# Nanobody substitutions against a DUF4406 domain-containing protein

The target was a DUF4406 domain-containing protein from Methanoculleus sp. UBA312.

Target sequence: MRFGGGALTPTPPGPRVLYISGPFSHPDPVHGIPKNILQASEAALVAWRDGWAVHCPHKNCAGFEHAAGIPYETWIQGDLELLRRADAICMVGTWTESPGALREYRLARALGMPVYRYVAEEIRSMPATMLPVYDALAEEAVP

Starting nanobody, numbered sequentially along the chain: DVQLVESGGGLVQPGGSLRLSCAASESSLSEDDIAWYRQGPGEQRELVAVIDAYGYTRYADSVKGRFTISRDNAKNMVYLLMSNLRPEDTAVYYCNRDFDGPWGQGTQVTVSS

Predicted structure:
């Protein structure tokens, strides 16, 4: 626990919100989807420990894959709305192979969000030199 | 931090091939971004190829289709396979960790008939 406060201290805002972005779908859904969820969960736990408030869509929607009466587009639009309200995005796993994650990355970049990634069991800033590389990929891949 | 060591350079005829190696002795490269750069005589160092921590690769336009960057995690190595070499590819080649690690000595590639 830490006492806040500088010389001219308004009440500090609550913790920043980190949106976890990574693959969910898998060619082998029986084994691959749980692996993707676990990977995102590991990143989410590290982010909570680091002091983020964490939104992890993999955890939020886990077990709803076959829910009746909710169109797939509703889930996608809901996730994008929650991303718009987050303070930063964290890319996880083989996200460069995931159209959904690339779409989320592109939105985050358009909104000027800080971009992080989960590597080596840590949440690290995305290197600035990689951002144009990934921007080009996202423009090529996302319709 | 662990020094990266470039190797595999040499003299080759135009149209030939070489494979450069990037090694670290005491740390894993498997979760790092690794980039190859080159510096020709009197020129500034330029980015040639990158492989990110997840395996995604990207190339400078001047080498696209001729060079291939790859990673072998079992050997803790990153490679640059250079094919169809041209005299313009003559340079000292460097690999770098996370775009801001210390520069090694590099490995000279000379393409000459």
């Amino acid at each position: 626990m830490r006492f806040g406060g500088g010389a001219l201290t308004p009440t500090p805002p609550g913790p920043r919100v980190l949106y976890i972005s990574g693959p969910f779908s898998h060619p082998d859904p029986v084994h691959g989807i749980p692996k993707n969820i676990l990977q995102a969960s590991e990143a989410a736990l590290v982010a909570w420990r680091d002091g983020w408030a964490v939104h992890c869509p993999h955890k939020n929607c886990a077990g709803f894959e076959h829910a009746a009466g909710i169109p797939y587009e509703t889930w996608i639009q809901g996730d994008l709305e929650l991303l718009r309200r987050a303070d930063a995005i964290c890319m996880v796993g083989t996200w460069t192979e995931s159209p959904g994650a690339l779409r989320e990355y592109r939105l985050a970049r358009a909104l000027g969000m800080p971009v992080y990634r989960y590597v080596a069991e840590e949440i690290r800033s995305m290197p600035a030199t990689m951002l144009p590389v990934y921007d080009a990929l996202a423009e090529e891949a996302v319709p | 931090d662990v020094q990266l060591v470039e190797s595999g350079g040499g003299l080759v005829q135009p149209g030939g091939s070489l494979r450069l190696s990037c090694a670290a002795s005491e740390s894993s490269l498997s979760e790092d971004d690794i980039a190859w750069y080159r510096q020709g005589p009197g020129e500034q160092r330029e980015l040639v190829a990158v492989i990110d921590a997840y395996g995604y690769t990207r190339y400078a336009d001047s080498v696209k289709g001729r060079f291939t960057i790859s990673r072998d995690n079992a050997k803790n190595m990153v490679y640059l396979l250079m094919s169809n070499l041209r005299p313009e590819d003559t340079a000292v080649y460097y690999c770098n960790r996370d775009f801001d690690g210390p520069w090694g000595q590099g490995t000279q590639v000379t393409v000459s008939s």

All structures and binding effects here are a model's plausible estimates, computed rather than measured.

## Step 1: Y54D

The first baseline was the starting nanobody, which could not be placed reliably on the target, so its CDR2 residue Y54 had no known partners. Once Y54D was introduced, the predicted interaction weakened. Trading the ring for a short acid left the placement uncertain.

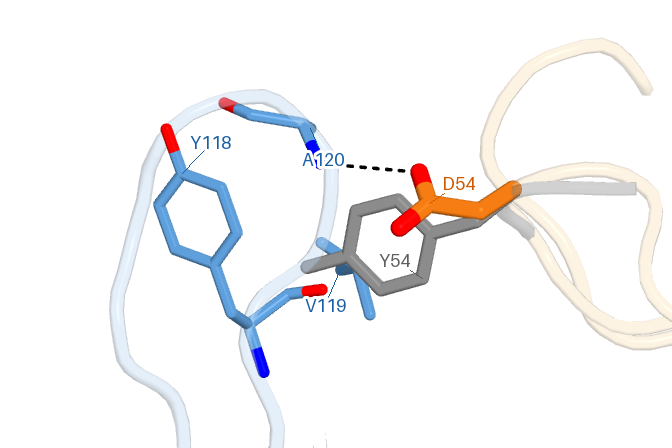
Y54D near target Y118, V119 and A120, with the old binder overlaid on the new pose (old side chain gray, new orange, target blue). Dashes in these pictures mark polar contacts in a single prediction; the text goes by what most predictions agree on, which may be fewer bonds.

## Step 2: D33Y

D33Y put an aromatic ring in CDR1, replacing an aspartate with no established contacts. Against the baseline, predicted binding was weaker. The variant also lacked a dependable pose, leaving the cause open.

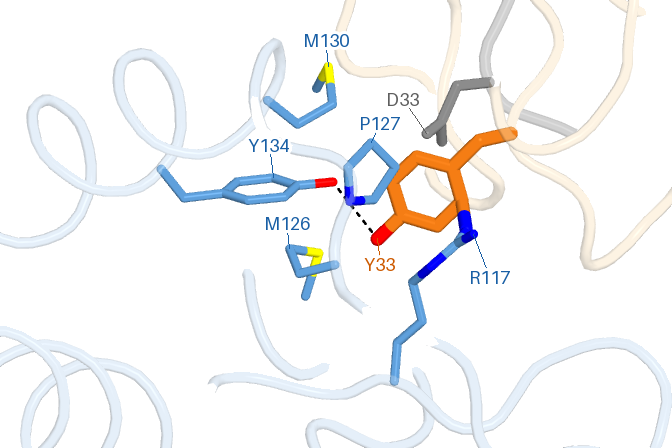
D33Y with target R117, M130 and Y134.

## Step 3: D52P

The D52P variant replaced a CDR2 aspartate whose neighbors on the target were unknown. Set against the baseline, its computed binding was inferior. No trustworthy contacts emerged, although proline's backbone constraint may have suited the loop poorly.

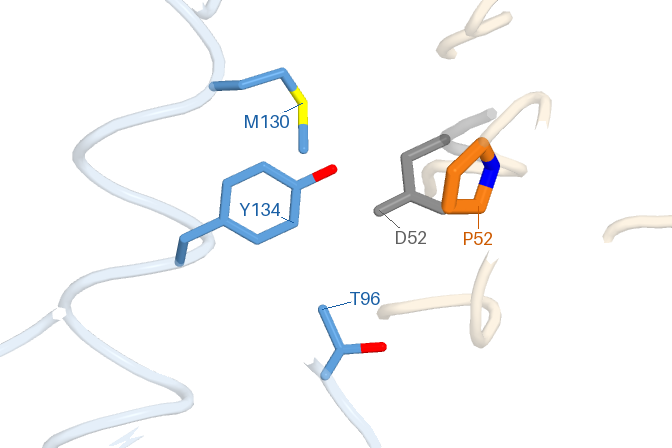
D52P beside target T96, M130 and Y134.

## Step 4: D33I

D33I exchanged the still unplaced CDR1 aspartate for a branched hydrocarbon. This binder underperformed the baseline in predicted binding. Its docking stayed uncertain, and as with tyrosine, losing the charge was one possible cause.

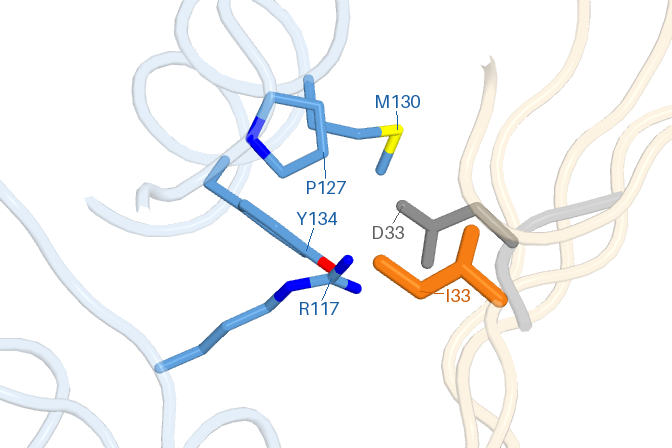
D33I with target R117, P127, M130 and Y134.

## Step 5: Y54R+Y56F

Y54R+Y56F altered two CDR2 tyrosines without assigned partners, making one cationic and removing the other's hydroxyl. With both introduced, the modelled interaction weakened. The complex remained unresolved, and this step could not separate their effects.

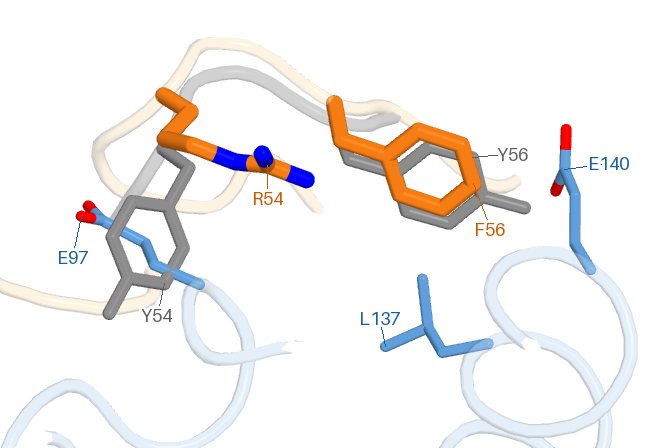
Y54R+Y56F with target E97, L137 and E140, the old binder overlaid on the new pose.

## Step 6: Y54H

Y54H offered a smaller, more polar ring in place of the unlocated CDR2 tyrosine. Predicted binding was weaker than the baseline's. Keeping aromatic character did not settle the pose, so no contact explained the loss.

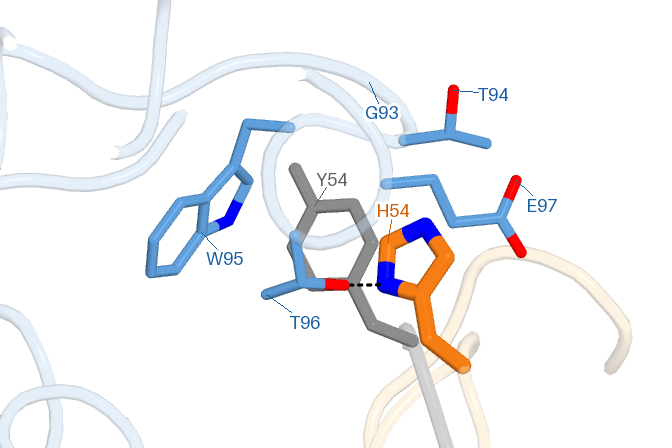
Y54H near target T94, W95 and T96, the old binder overlaid on the new pose.

## Step 7: D33F+F99G

D33F+F99G added a phenyl ring to CDR1 and removed one from CDR3, at positions with no reliable contacts. The variant's computed binding proved inferior to the baseline's. Its placement was again doubtful, and either substitution could have been responsible.

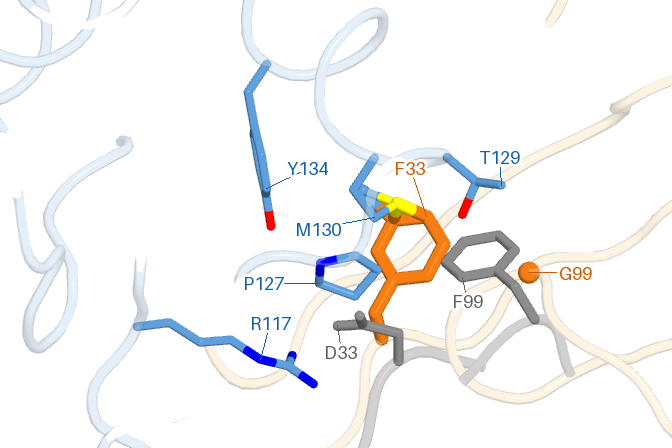
D33F+F99G with target R117, T129, M130 and Y134.

## Step 8: Y54R

Y54R was next made alone, with the partners of Y54 still unknown. This binder was predicted to underperform the baseline, and it found no convincing pose. Arginine was thus unfavorable even without Y56F.

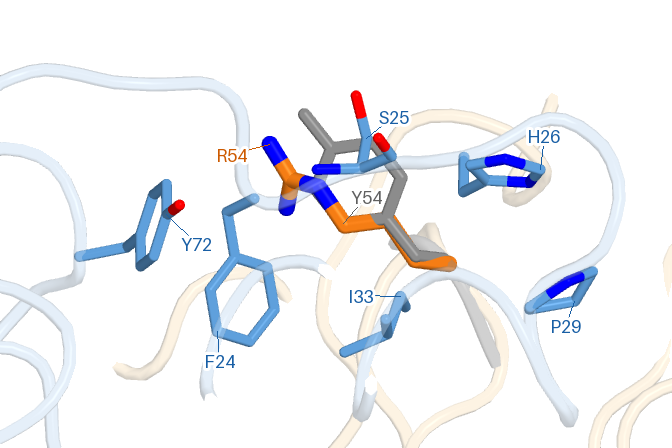
Y54R near target F24, H26 and Y72, the old binder overlaid on the new pose.

## Step 9: D33E+Y54S

D33E+Y54S lengthened the CDR1 acid and shrank the CDR2 tyrosine, neither of which had defined contacts. Once the pair was introduced, the predicted interaction weakened. The pose stayed ambiguous. Keeping a negative charge at 33 was not enough here, though serine may have caused the loss.

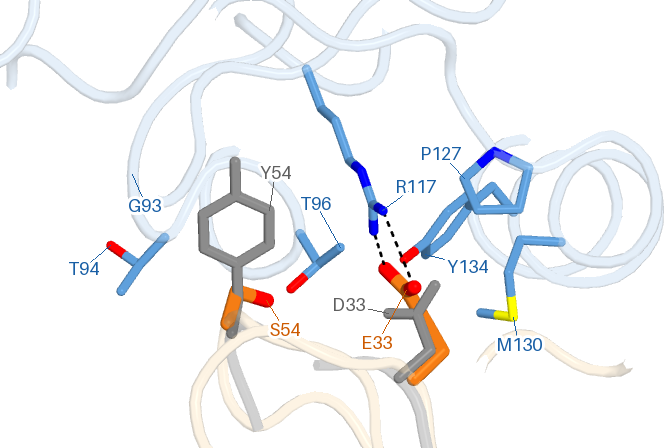
D33E+Y54S with target T94, T96, R117 and Y134.

## Step 10: D33W

D33W placed the largest aromatic side chain at the same unmapped CDR1 site. Compared with the baseline, modelled binding was weaker. There were no dependable contacts to interpret, but every replacement tried for D33 had been larger, suggesting that size might matter alongside charge.

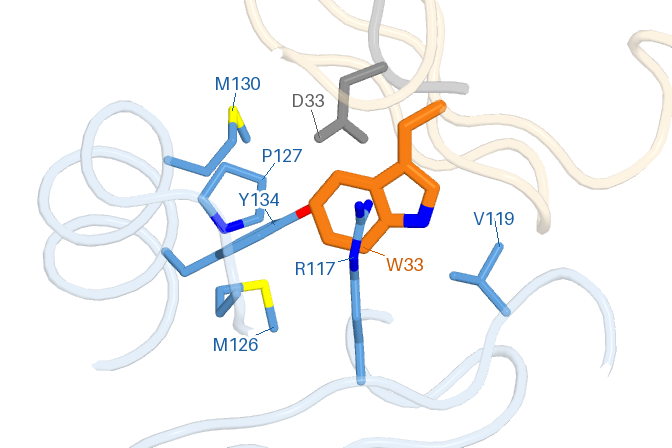
D33W with target R117, V119, M130 and Y134.

## Step 11: Y56K

Y56K swapped a CDR2 ring of unknown contacts for a flexible, positively charged chain. Its predicted binding was inferior to the baseline's. The uncertain structure offered no explanation, and the baseline remained the starting sequence.

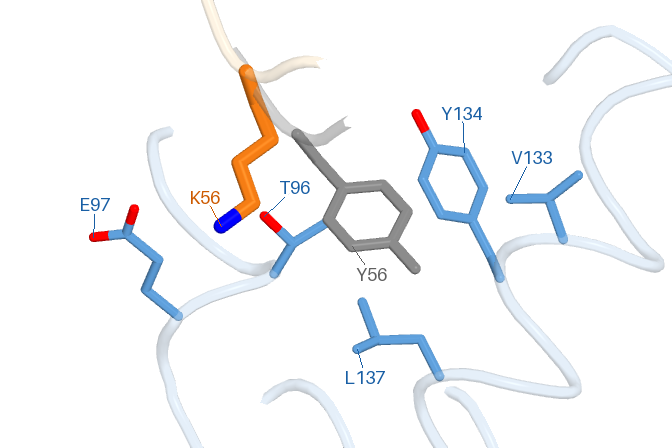
Y56K with target T96, V133, Y134 and L137.

## Step 12: E31D

E31D shortened a CDR1 acid by one methylene, at a position with no identified partners. This binder outperformed the baseline in predicted binding and was carried forward.

The nanobody now had a credible pose, with D31 resting against A120 in a target loop. The charge was unchanged, so the shorter side chain may have fitted this loop better, although that contact hardly explained why the whole complex settled.

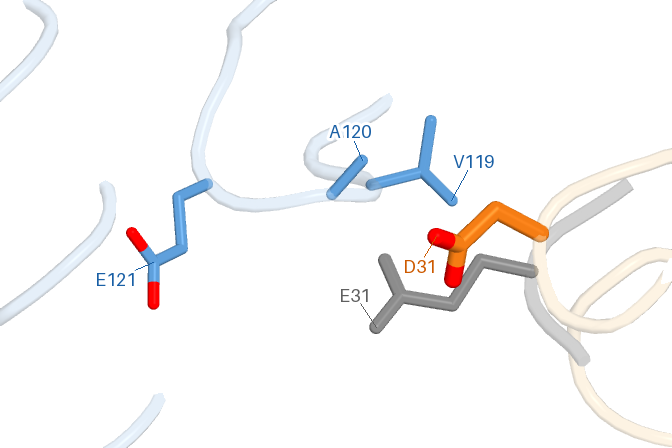
E31D beside target V119, A120 and E121.

## Step 13: A53V

A53V enlarged a CDR2 alanine that only grazed V119 on a target strand. Once it was introduced, the predicted interaction strengthened greatly, and the variant became the baseline.

V53 sat firmly against target V119, and neighboring binder residue Y54 gained contact with target T94. Valine's extra methyl groups probably filled space that alanine had left open, burying nonpolar surface and perhaps steadying the loop.

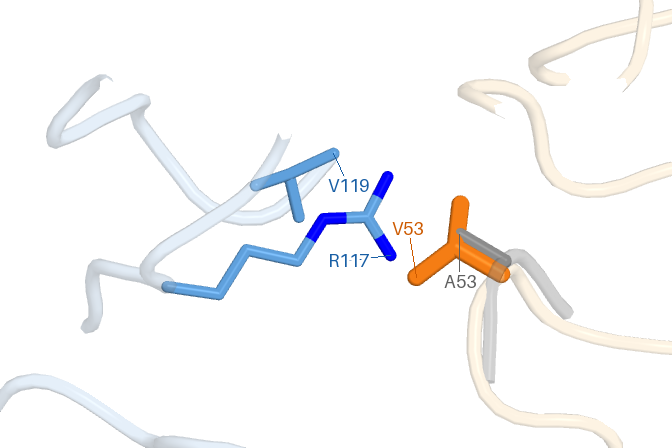
A53V with target R117 and V119.

## Step 14: D52A+Y54E

D52A+Y54E moved a negative charge along CDR2. Binder D52 had touched and hydrogen-bonded to target Y134. Binder Y54 had lain against target G93, T94 and W95, with a hydrogen bond to the backbone of target Y118. Predicted binding was stronger than the baseline's, and both substitutions were kept.

A52 still touched target Y134, without the hydrogen bond. E54 contacted target T94, T96 and Y134 and hydrogen-bonded to the latter two, while binder Y56 gained contact with target V133. Glutamate may have taken over the polar role of D52, reaching hydroxyl groups that suit a carboxylate. The shorter aspartate had fared worse at 54, but in a different background. Neither substitution was tested alone, so the gain belonged to the pair.

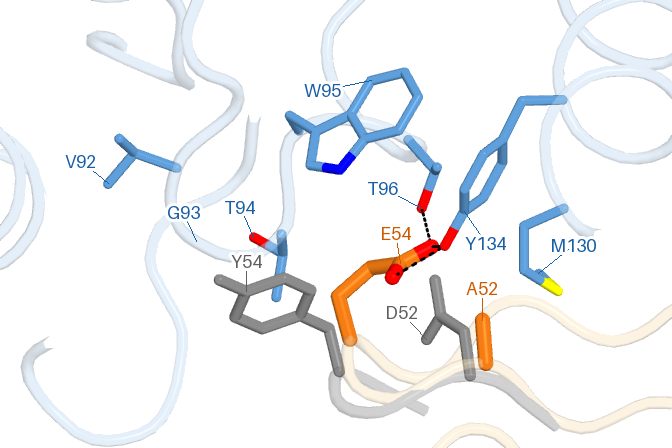
D52A+Y54E with target T94, W95, T96 and Y134.

## Step 15: E54W

E54W put an indole in place of the glutamate that touched target T94, T96 and Y134 and hydrogen-bonded to the last two. Set against the baseline, its computed binding was far inferior, and E54 stayed.

The nanobody could no longer be placed reliably. Tryptophan probably could not replace the carboxylate as a hydrogen-bond acceptor, and its bulk may have crowded the site.

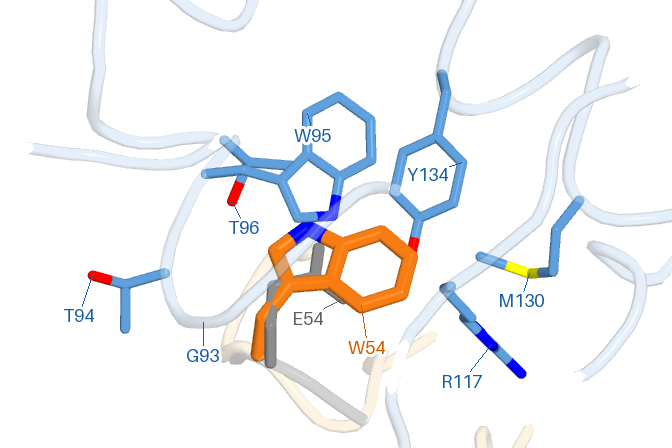
E54W with target T94, T96 and Y134, the variant overlaid on the earlier design's pose.

## Step 16: F99R

F99R replaced a CDR3 phenylalanine that lay against T129 and M130 in a target helix. This binder was predicted to outperform the baseline and took its place.

R99 merely brushed target T129, while binder V50 gained contact with target V133. Arginine showed no salt bridge, so its own contacts did not explain the improvement. Removing the ring may have let CDR2 sit closer to the helix.

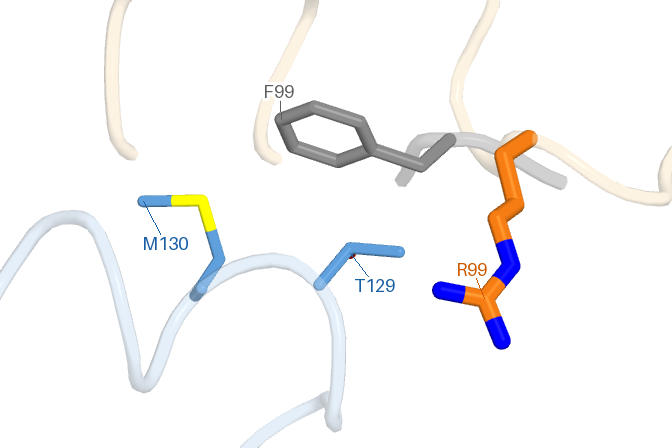
F99R beside target T129 and M130.

## Step 17: E54P

E54P replaced a glutamate that still touched target T94, T96 and Y134, now hydrogen-bonding only to Y134. Once proline was introduced, the predicted interaction weakened sharply, and the substitution was dropped.

The pose again became unreliable. Proline might have distorted CDR2, but it shared with tryptophan the loss of the carboxylate, which pointed to that group as the likelier common cause.

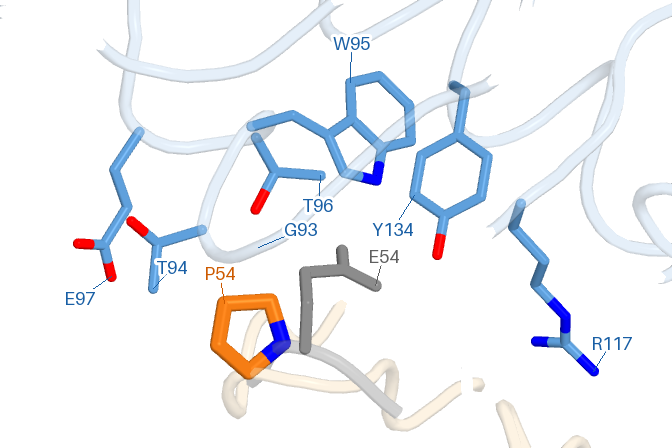
E54P with target T94, T96 and Y134.

## The resulting nanobody

The best design, from step 16, carried E31D+D52A+A53V+Y54E+F99R. Its predicted binding was far better than that of the start, and its interface was modelled with confidence.

Final sequence: DVQLVESGGGLVQPGGSLRLSCAASESSLSDDDIAWYRQGPGEQRELVAVIAVEGYTRYADSVKGRFTISRDNAKNMVYLLMSNLRPEDTAVYYCNRDRDGPWGQGTQVTVSS

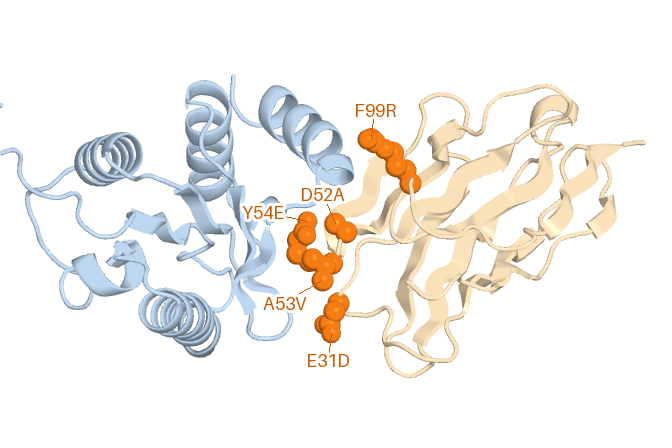
The whole final complex, with the target pale blue, the binder pale orange and side chains that differ from the start as orange spheres.

## What the predictions favored for this target

CDR2 carried most of the modelled interface, using compact nonpolar side chains on the target's hydrophobic surfaces. Binder V53, the largest single gain, met target R117 and V119. Binder V50 met target M130 and V133, and A52 met target Y134. The ring of binder Y56 covered target T96, V133, Y134 and L137, which may explain why lysine there fared worse.

Polar groups were favored where they had a specific partner. Binder E54, paired with A52, lay against target T94 and T96 and hydrogen-bonded to target Y134. Binder D33 formed a salt bridge with target R117 and touched M130. Binder R58, never varied, formed another with target E140 and contacted V133 and A136. At binder position 31, aspartate was preferred to glutamate beside target V119 and A120.

The predictions argued most strongly against tryptophan or proline in place of E54. They also disfavored large uncharged residues at 33, proline at 52, lysine at 56, and aspartate, histidine or arginine at 54, though those results came from an uncertainly placed binder and might not transfer. At 99, arginine was preferred even though phenylalanine touched more of the target, so extra hydrophobic contact did not always improve predicted binding.